Mutating a minibinder against a YbgC/FadM family acyl-CoA thioesterase

The target is a YbgC/FadM family acyl-CoA thioesterase from Hyphomicrobiales: MSVRVYYEDTDLAGIVYHANYLKFMERARTETLRAYGITQTEQAKDDVYLSVVAMDIAFKAPARIDDLLTVEAVPVSTTGVRGTIAQRVLLGERELCTAMVTVVCMNAKGRPVRMPQVVRDLFASTEG

The starting design is a 94-residue minibinder: QRIRIFYFPLGGDFDPSEDSDFMREFLAEFVQDLLRSFGASEEEVAEYAEAARGADDATIAEFVKIMRKNDHNPERMAEAAREFLSALRERIAR

Structure prediction before any mutation:
């Protein structure tokens, strides 16, 4: 997924504010699911919501206004209880930010639930 | 330049004893990730996960309550998890 850095994404020094990397990564996860035919609104009809419960993120180098970033979201593995997604933010070949993101499924009452089969199949299709 | 974030899912009013096998597995996996992030060895992690899997429903409910109390403070969550599960493991081993 491509993200153009706009002025609104930057601080006074003209570099991307760290919290905005989390927003770019969330969009990339959303688009990865969408490409596999999974949308948050369709899952919500079955009372299933995907939620991040852990993130280990490293900020390696700054992005600046007008940079065209590549944001990756690669499902790595699942136990059926939780899934792990590897994410990177790239400028060309340079890694600016990396993360390991842990997700679970929960219902509207906030109770963790088993991952639906379609979600588990996504992780299996990219398991390497 | 490196940040670790943990959230315990703390929504609504639910009975943790409902589908308790899933809840045990969820808590075991959450505890594994949490403890690894704070330097636990894989052997230590496996021992605590096994203790969580062996817990009765009342113990699971108490563990959920402790985790909710320490939400957004992952270091305290890890400390509390270690203490609670270490005591539980000793009881189960008897």
């Amino acid at each position: 997924m491509s993200v153009r850095v706009y002025y609104e994404d930057t601080d006074l020094a003209g570099i991307v504010y760290h919290a905005n990397y989390l927003k770019f990564m969330e969009r990339a996860r959303t688009e990865t699911l969408r490409a596999y035919g999974i949308t948050q609104t369709e899952q919500a009809k079955d009372d299933v919501y995907l939620s991040v419960v852990a993130m280990d993120i490293a900020f390696k180098a700054p992005a600046r206004i007008d940079d065209l970033l590549t944001v990756e979201a690669v499902p790595v593995s699942t136990t059926g209880v939780r899934g792990t997604i590897a994410q990177r933010v790239l400028l060309g070949e340079r890694e600016l930010c990396t993360a390991m993101v842990t997700v679970v499924c929960m219902n509207a009452k906030g109770r963790p639930v088993r991952m639906p089969q379609v979600v588990r199949d996504l992780f299996a299709s990219t398991e390497g | 330049q490196r940040i670790r974030i943990f959230y315990f899912p703390l929504g609504g009013d639910f009975d943790p004893s409902e589908d308790s096998d899933f809840m045990r597995e969820f808590l075991a996996e959450f505890v594994q990730d949490l403890l690894r992030s704070f330097g636990a060895s894989e052997e230590e992690v496996a021992e605590y996960a096994e203790a969580a899997r062996g817990a009765d429903d009342a113990t699971i409910a108490e563990f959920v309550k402790i985790m909710r109390k320490n939400d957004h403070n992952p270091e305290r969550m890890a400390e509390a998890a270690r203490e609670f599960l270490s005591a539980l493991r000793e009881r189960i081993a008897r």

All structures and binding effects here are computed rather than measured.

The binder's first strand pairs with the target strand from Val53 to Phe59 through backbone hydrogen bonds. A loop then passes target Met106, Gly110 and Arg111. On the binder's first helix, Phe22 and Phe26 rest against target Val81 and Pro112, while Glu29 and Asp33 form salt bridges with target Arg82.

Would dropping Q1S mean missing a better binder?

Result: No, predicted binding is about the same, so the start remains the running best. Serine keeps glutamine's backbone hydrogen bond with target Phe59, which needs no particular side chain.

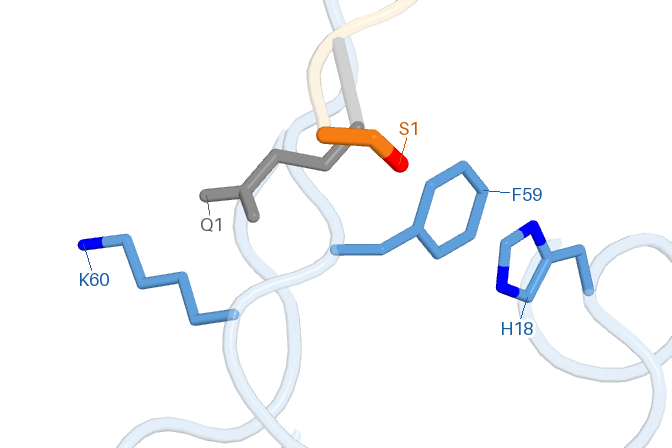
Q1S beside target His18, Phe59 and Lys60, with the old side chain gray, the new one orange and target residues blue. Only one of the repeated predictions is pictured each time, with dashes for its possible hydrogen bonds; the description keeps to bonds found in a majority of the models.

How does F14Y compare with the running best?

Result: It probably matches it and is set aside. Phenylalanine lies against target Gly110 and Arg111, whereas tyrosine only grazes Arg111. Binder Asp13 gains a hydrogen bond to that arginine, perhaps compensating.

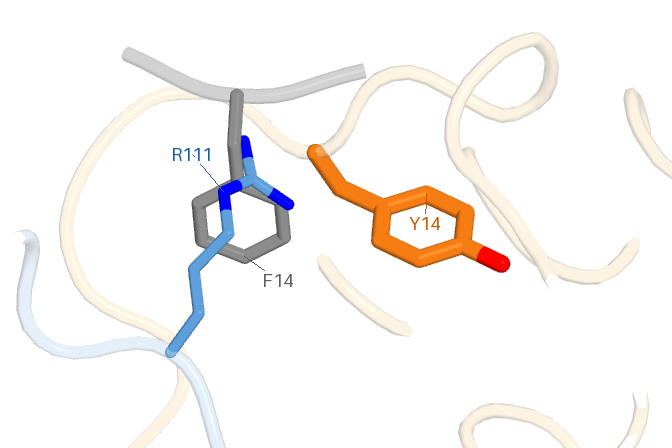
F14Y near target Arg111, with the old binder laid onto the new pose.

Is the I5V mutant predicted to bind more tightly?

Result: No, just as tightly, so binder Ile5 stays. Valine, another branched residue suited to strands, preserves the backbone hydrogen bond with target Met55.

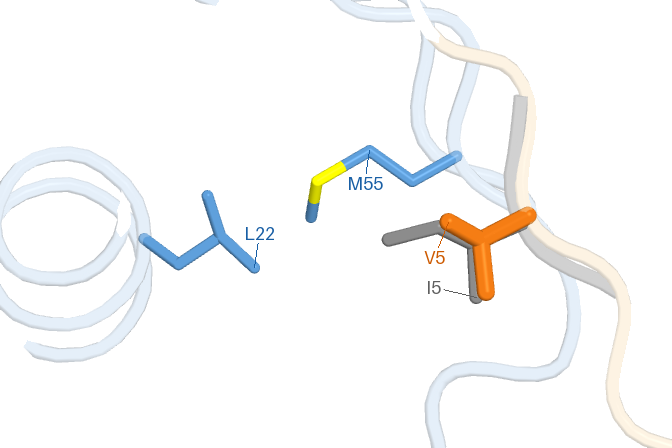
I5V beside target Leu22 and Met55.

Would skipping F22L overlook a better binder?

Result: Yes, it is predicted to bind better and becomes the running best. Leucine keeps target Val81, Val113 and Arg114 but leaves Pro112 to binder Met23. Binder Gly11 and Asp13 gain hydrogen bonds to target Gly110 and Arg111 as other loop contacts go, so the benefit may come from the surroundings resettling.

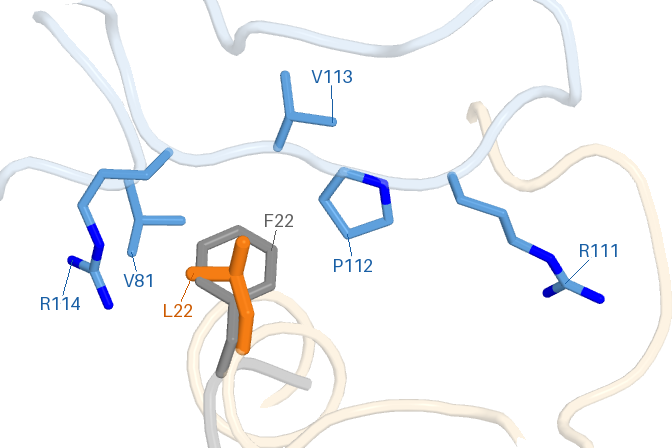
F22L among target Val81, Arg111, Pro112, Val113 and Arg114.

How does P9V/D19Q affect the binder?

Result: It probably underperforms by a wide margin and is discarded. Binder Pro9 was nestled against target Val53 and Met106, and binder Asp19 paired with target Arg111. The mutant cannot be placed reliably, so lost loop rigidity and lost charge pairing are only possible explanations.

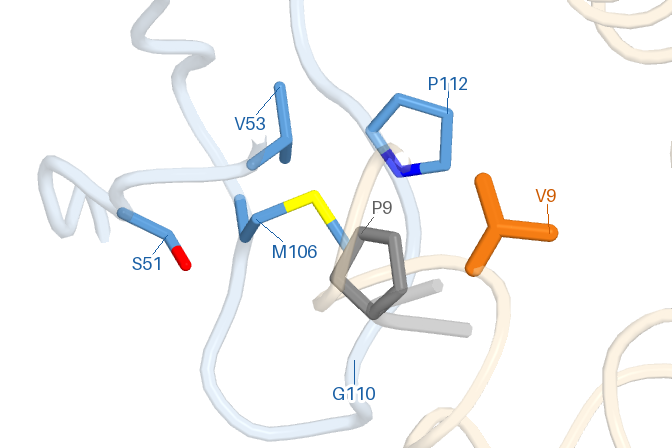
P9V laid onto the earlier pose, near target Ser51, Val53, Met106, Gly110 and Pro112.

Does I3T/I5V bind more tightly than the running best?

Result: No, less tightly in the prediction, so it is dropped. Both backbone hydrogen bonds survive, but the smaller, polar threonine loses isoleucine's contact with target Phe59. Since I5V alone was neutral earlier, I3T is the likelier cause.

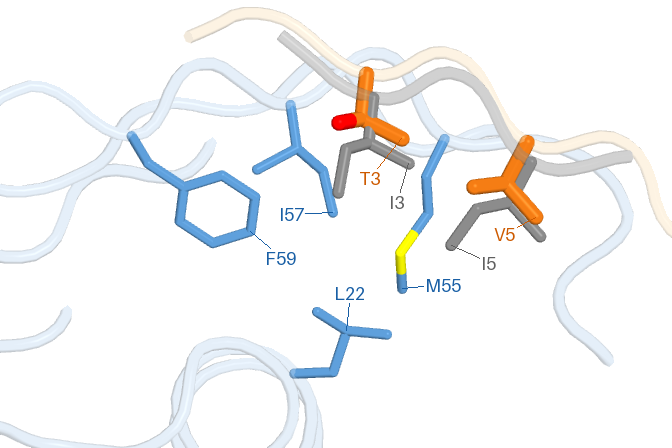
I3T/I5V beside target Leu22, Met55, Ile57 and Phe59.

Would leaving out E47S forfeit an improvement?

Result: No, modelled binding is about the same, and it is left out. Neither side chain, on the binder's second helix, makes lasting contact with the target.

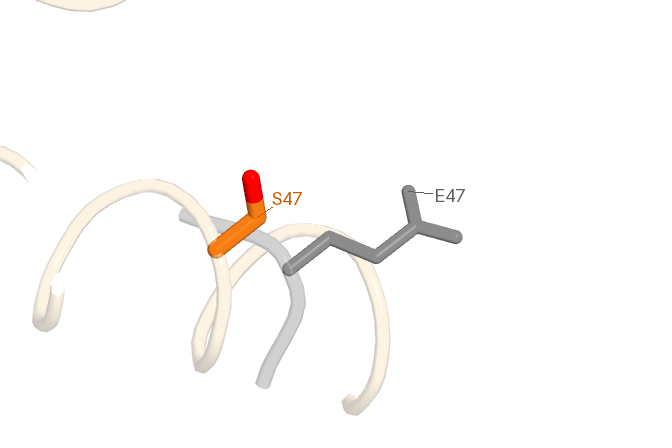
E47S, with no target residue close enough to draw.

How does Q1E/I3M/F6D/M23E fare against the running best?

Result: It probably underperforms and is rejected. Binder Glu1 keeps its backbone bond, Met3 adds contact with target Ile57, and Glu23 forms a salt bridge with target Arg111. However, Asp6 only brushes target Ala54, where phenylalanine rested, and binder Pro9 leaves target Val53 and Met106. Lost nonpolar contact may outweigh the gains.

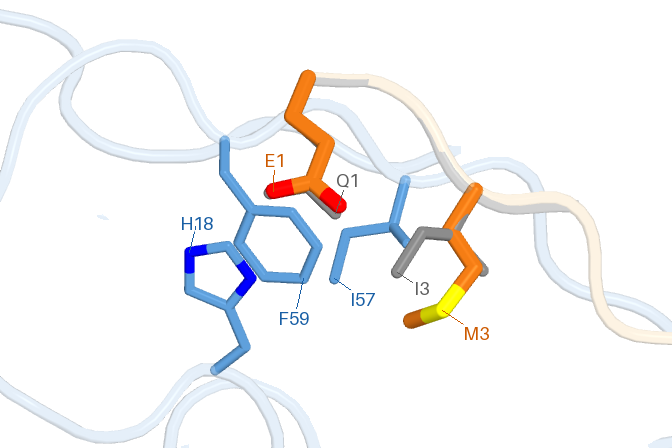
I3M and Q1E beside target His18, Ile57 and Phe59.

Is G11M expected to tighten binding?

Result: No, predicted binding holds level, and it is not adopted. In the loop, methionine trades glycine's backbone bond with target Gly110 for packing there and a hydrogen bond to target Arg111, apparently an even exchange.

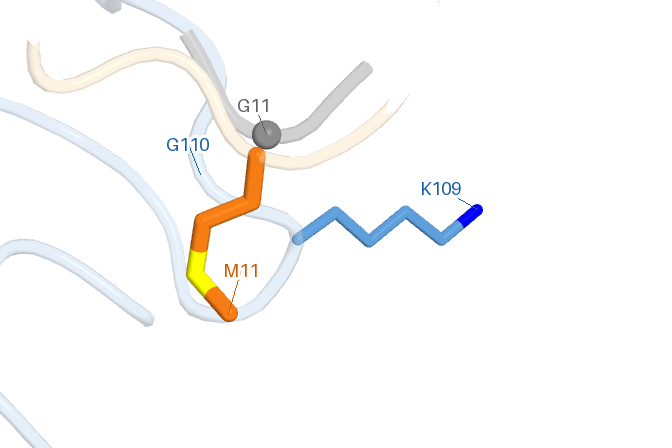
G11M beside target Lys109 and Gly110.

Would passing over F14Y on this running best mean missing a better binder?

Result: No, it is predicted to bind about the same, so binder Phe14 stays. Phenylalanine now has no steady partner, and tyrosine only skims target Arg111.

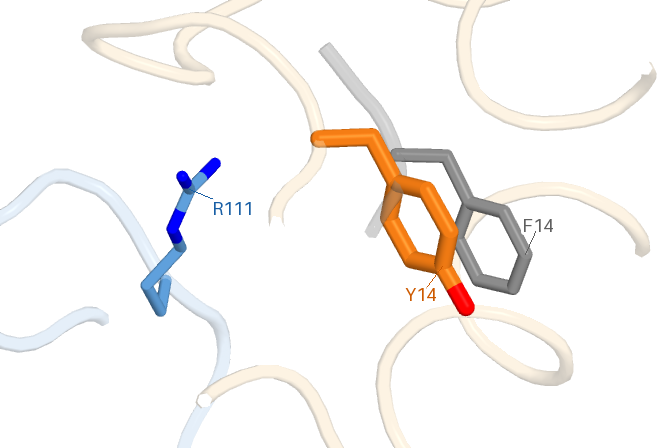
F14Y beside target Arg111.

What is the effect of Q1M/Y7I/L22W/D33E?

Result: It probably underperforms and is not kept. Binder Met1 adds contact with target His18 and Phe59, and Trp22 with target Pro112. Ile7 still holds target Val53, and Glu33 still pairs with target Arg82. Binder Glu29 stops packing against that arginine, but the contacts do not clearly explain the decline.

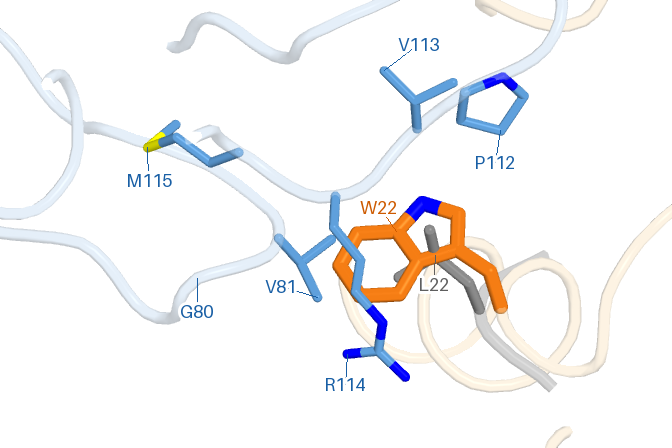
L22W among target Gly80, Val81, Pro112, Val113, Arg114 and Met115.

Does R4K/Y7V/G11M/L22F bind more tightly?

Result: Yes, as modelled, and all four mutations carry forward. Binder Lys4 still leans on target Asp56, while Val7 keeps only the backbone bond to target Val53. Met11 adds packing on target Gly110 and a hydrogen bond to Arg111, this time retaining its backbone bond with Gly110. Phe22 regains target Pro112. G11M alone was neutral and leucine earlier beat phenylalanine, so the gain may depend on the combination.

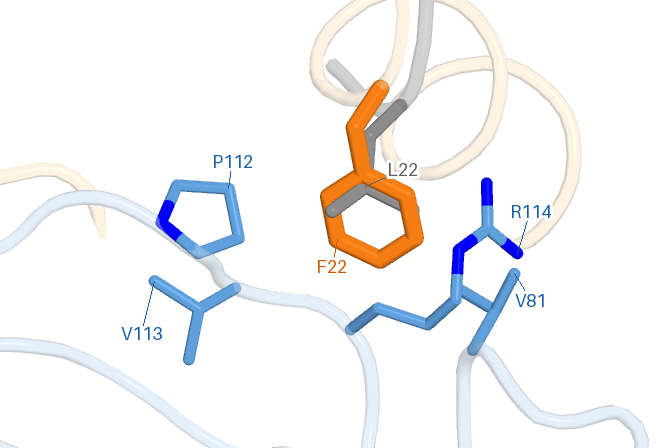
L22F among target Val81, Pro112, Val113 and Arg114.

Would dropping I5K/M11I/E18Q/D33S sacrifice a better binder?

Result: No, drop it; predicted binding declines sharply. Binder Lys5 loses packing against target Met55, and Ile11 touches target Arg111 and Pro112 but lacks methionine's hydrogen bonds. Neutral Gln18 and Ser33 give up salt bridges with target Lys109 and Arg82. Any of these losses could contribute.

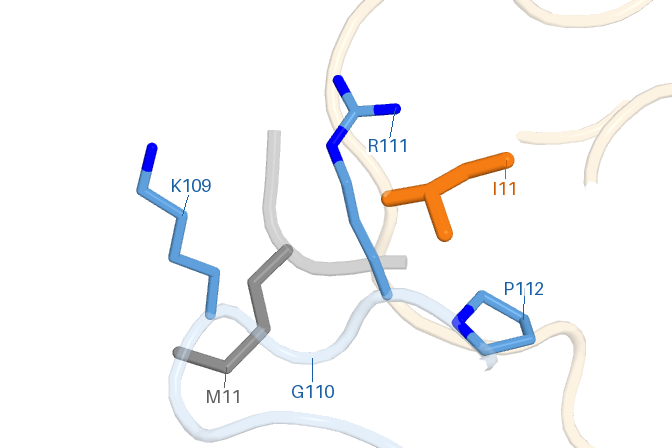
M11I beside target Lys109, Gly110, Arg111 and Pro112.

How does I3V/F14Y measure up?

Result: It probably matches the running best, which stays. Binder Val3 touches target Ile57 and, unlike threonine, keeps contact with Phe59, suggesting that nonpolar character matters here. Tyr14, like phenylalanine, hardly reaches target Arg111.

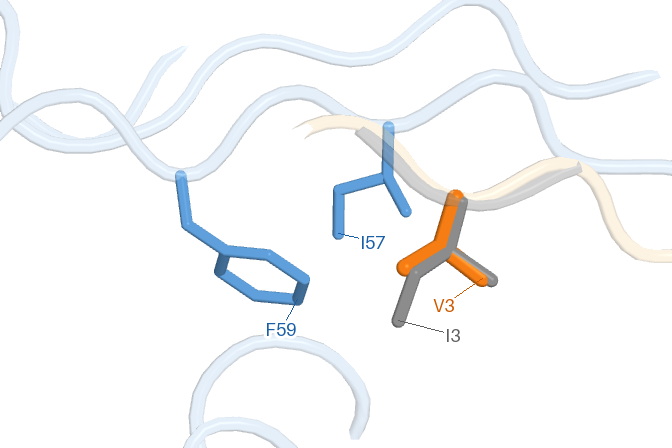
I3V beside target Ile57 and Phe59.

Does the Q1S/L10P mutant hold the target more tightly?

Result: Yes, it is predicted to, and it becomes the running best. Binder Ser1 keeps the backbone bond with target Phe59. Pro10 settles against target Met106 and Gly110, whereas leucine lay on Arg111 and Pro112. With Q1S neutral earlier, proline is the likelier contributor, perhaps by stiffening the loop.

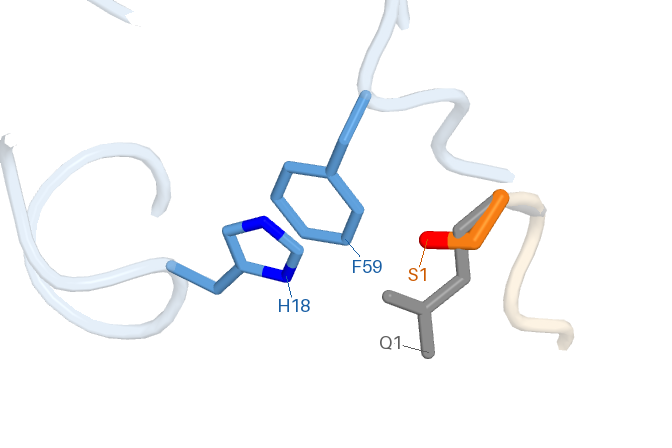
Q1S beside target His18 and Phe59.

Would omitting F14Y/E62Q/F84Y/S86G mean missing a better binder?

Result: Yes, keep all four; computed binding improves. Binder Tyr14 now rests against target Arg111, Asp15 and Glu18 gain hydrogen bonds to it, and Asp19 pairs with target Arg114, though some other loop contacts disappear. The other mutations lie in helices and make no steady target contact. F14Y was neutral before, so they may help indirectly.

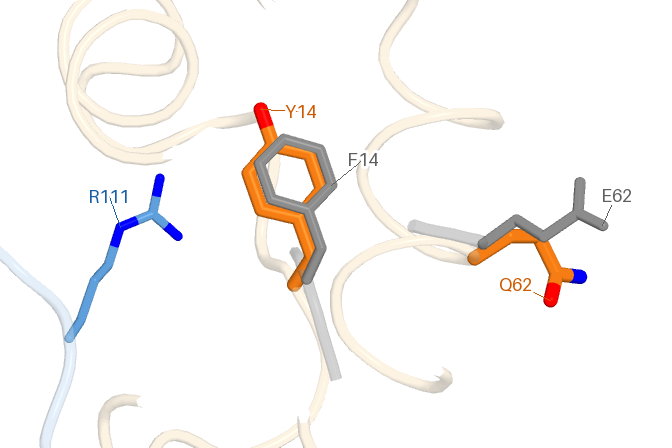
F14Y and E62Q, with target Arg111.

How does E43A/E50A affect this binder?

Result: It probably matches the running best and is not retained. Both positions are on the binder's second helix, and neither engages the target before or after.

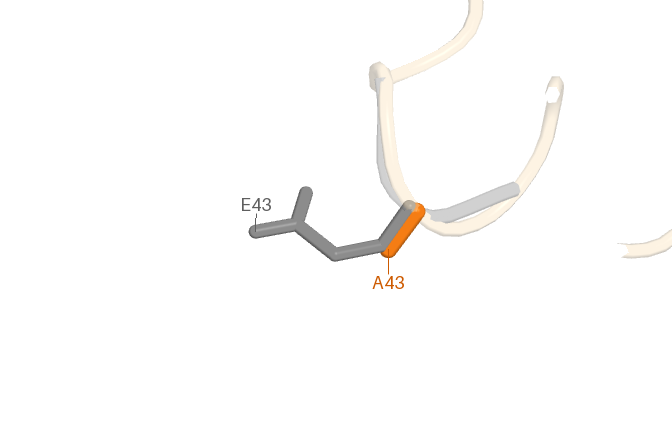
E43A, with no target residue near enough to show.

Is S20V/D33Q predicted to bind more tightly?

Result: No, predicted binding is far weaker, and it is discarded. Binder Val20 loses serine's faint touch on target Arg111. Uncharged Gln33 loses the salt bridge with target Arg82, a plausible main cause, although the two mutations are not tested separately.

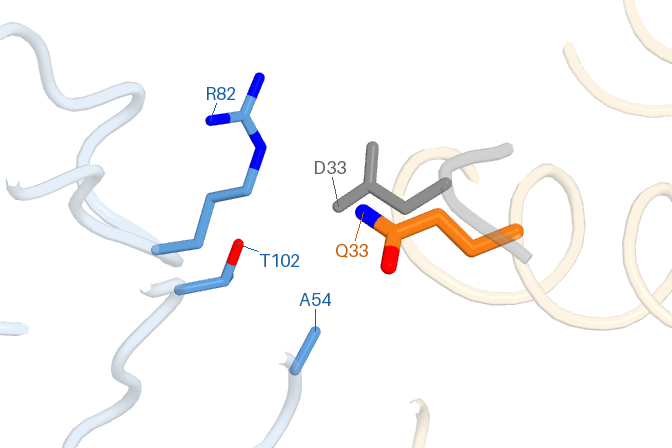
D33Q near target Ala54, Arg82 and Thr102.

The overall best design carries Q1S/R4K/Y7V/L10P/G11M/F14Y/E62Q/F84Y/S86G and is predicted to bind far better than the start: SRIKIFVFPPMGDYDPSEDSDFMREFLAEFVQDLLRSFGASEEEVAEYAEAARGADDATIAQFVKIMRKNDHNPERMAEAAREYLGALRERIAR

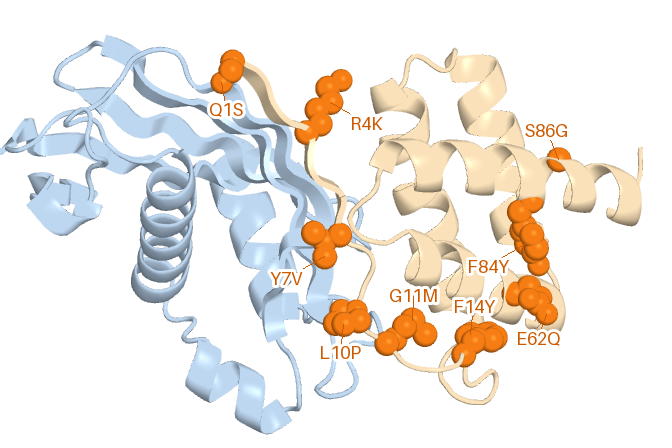
The final complex, with the target pale blue, the binder pale orange and side chains that differ from the start as orange spheres.

What does this target want from a binder?

The predictions favor a strand whose positions 1, 3, 5 and 7 pair with the target's backbone, with isoleucine or valine at position 3 against target Phe59. In the loop, they favor Pro9 and Pro10 against target Met106, with Met11 and Tyr14 against target Arg111, though the latter two feature in gains only in combination. The helix is best served by nonpolar side chains at positions 22 and 26 near target Val81, and by acidic Glu29 and Asp33 facing target Arg82.

The predictions caution against a polar residue at binder position 3, replacing Phe6 or Pro9, and neutralizing Asp19 or Asp33, though each warning comes from mutants with several changes. Removing charges from the binder's second helix makes little predicted difference.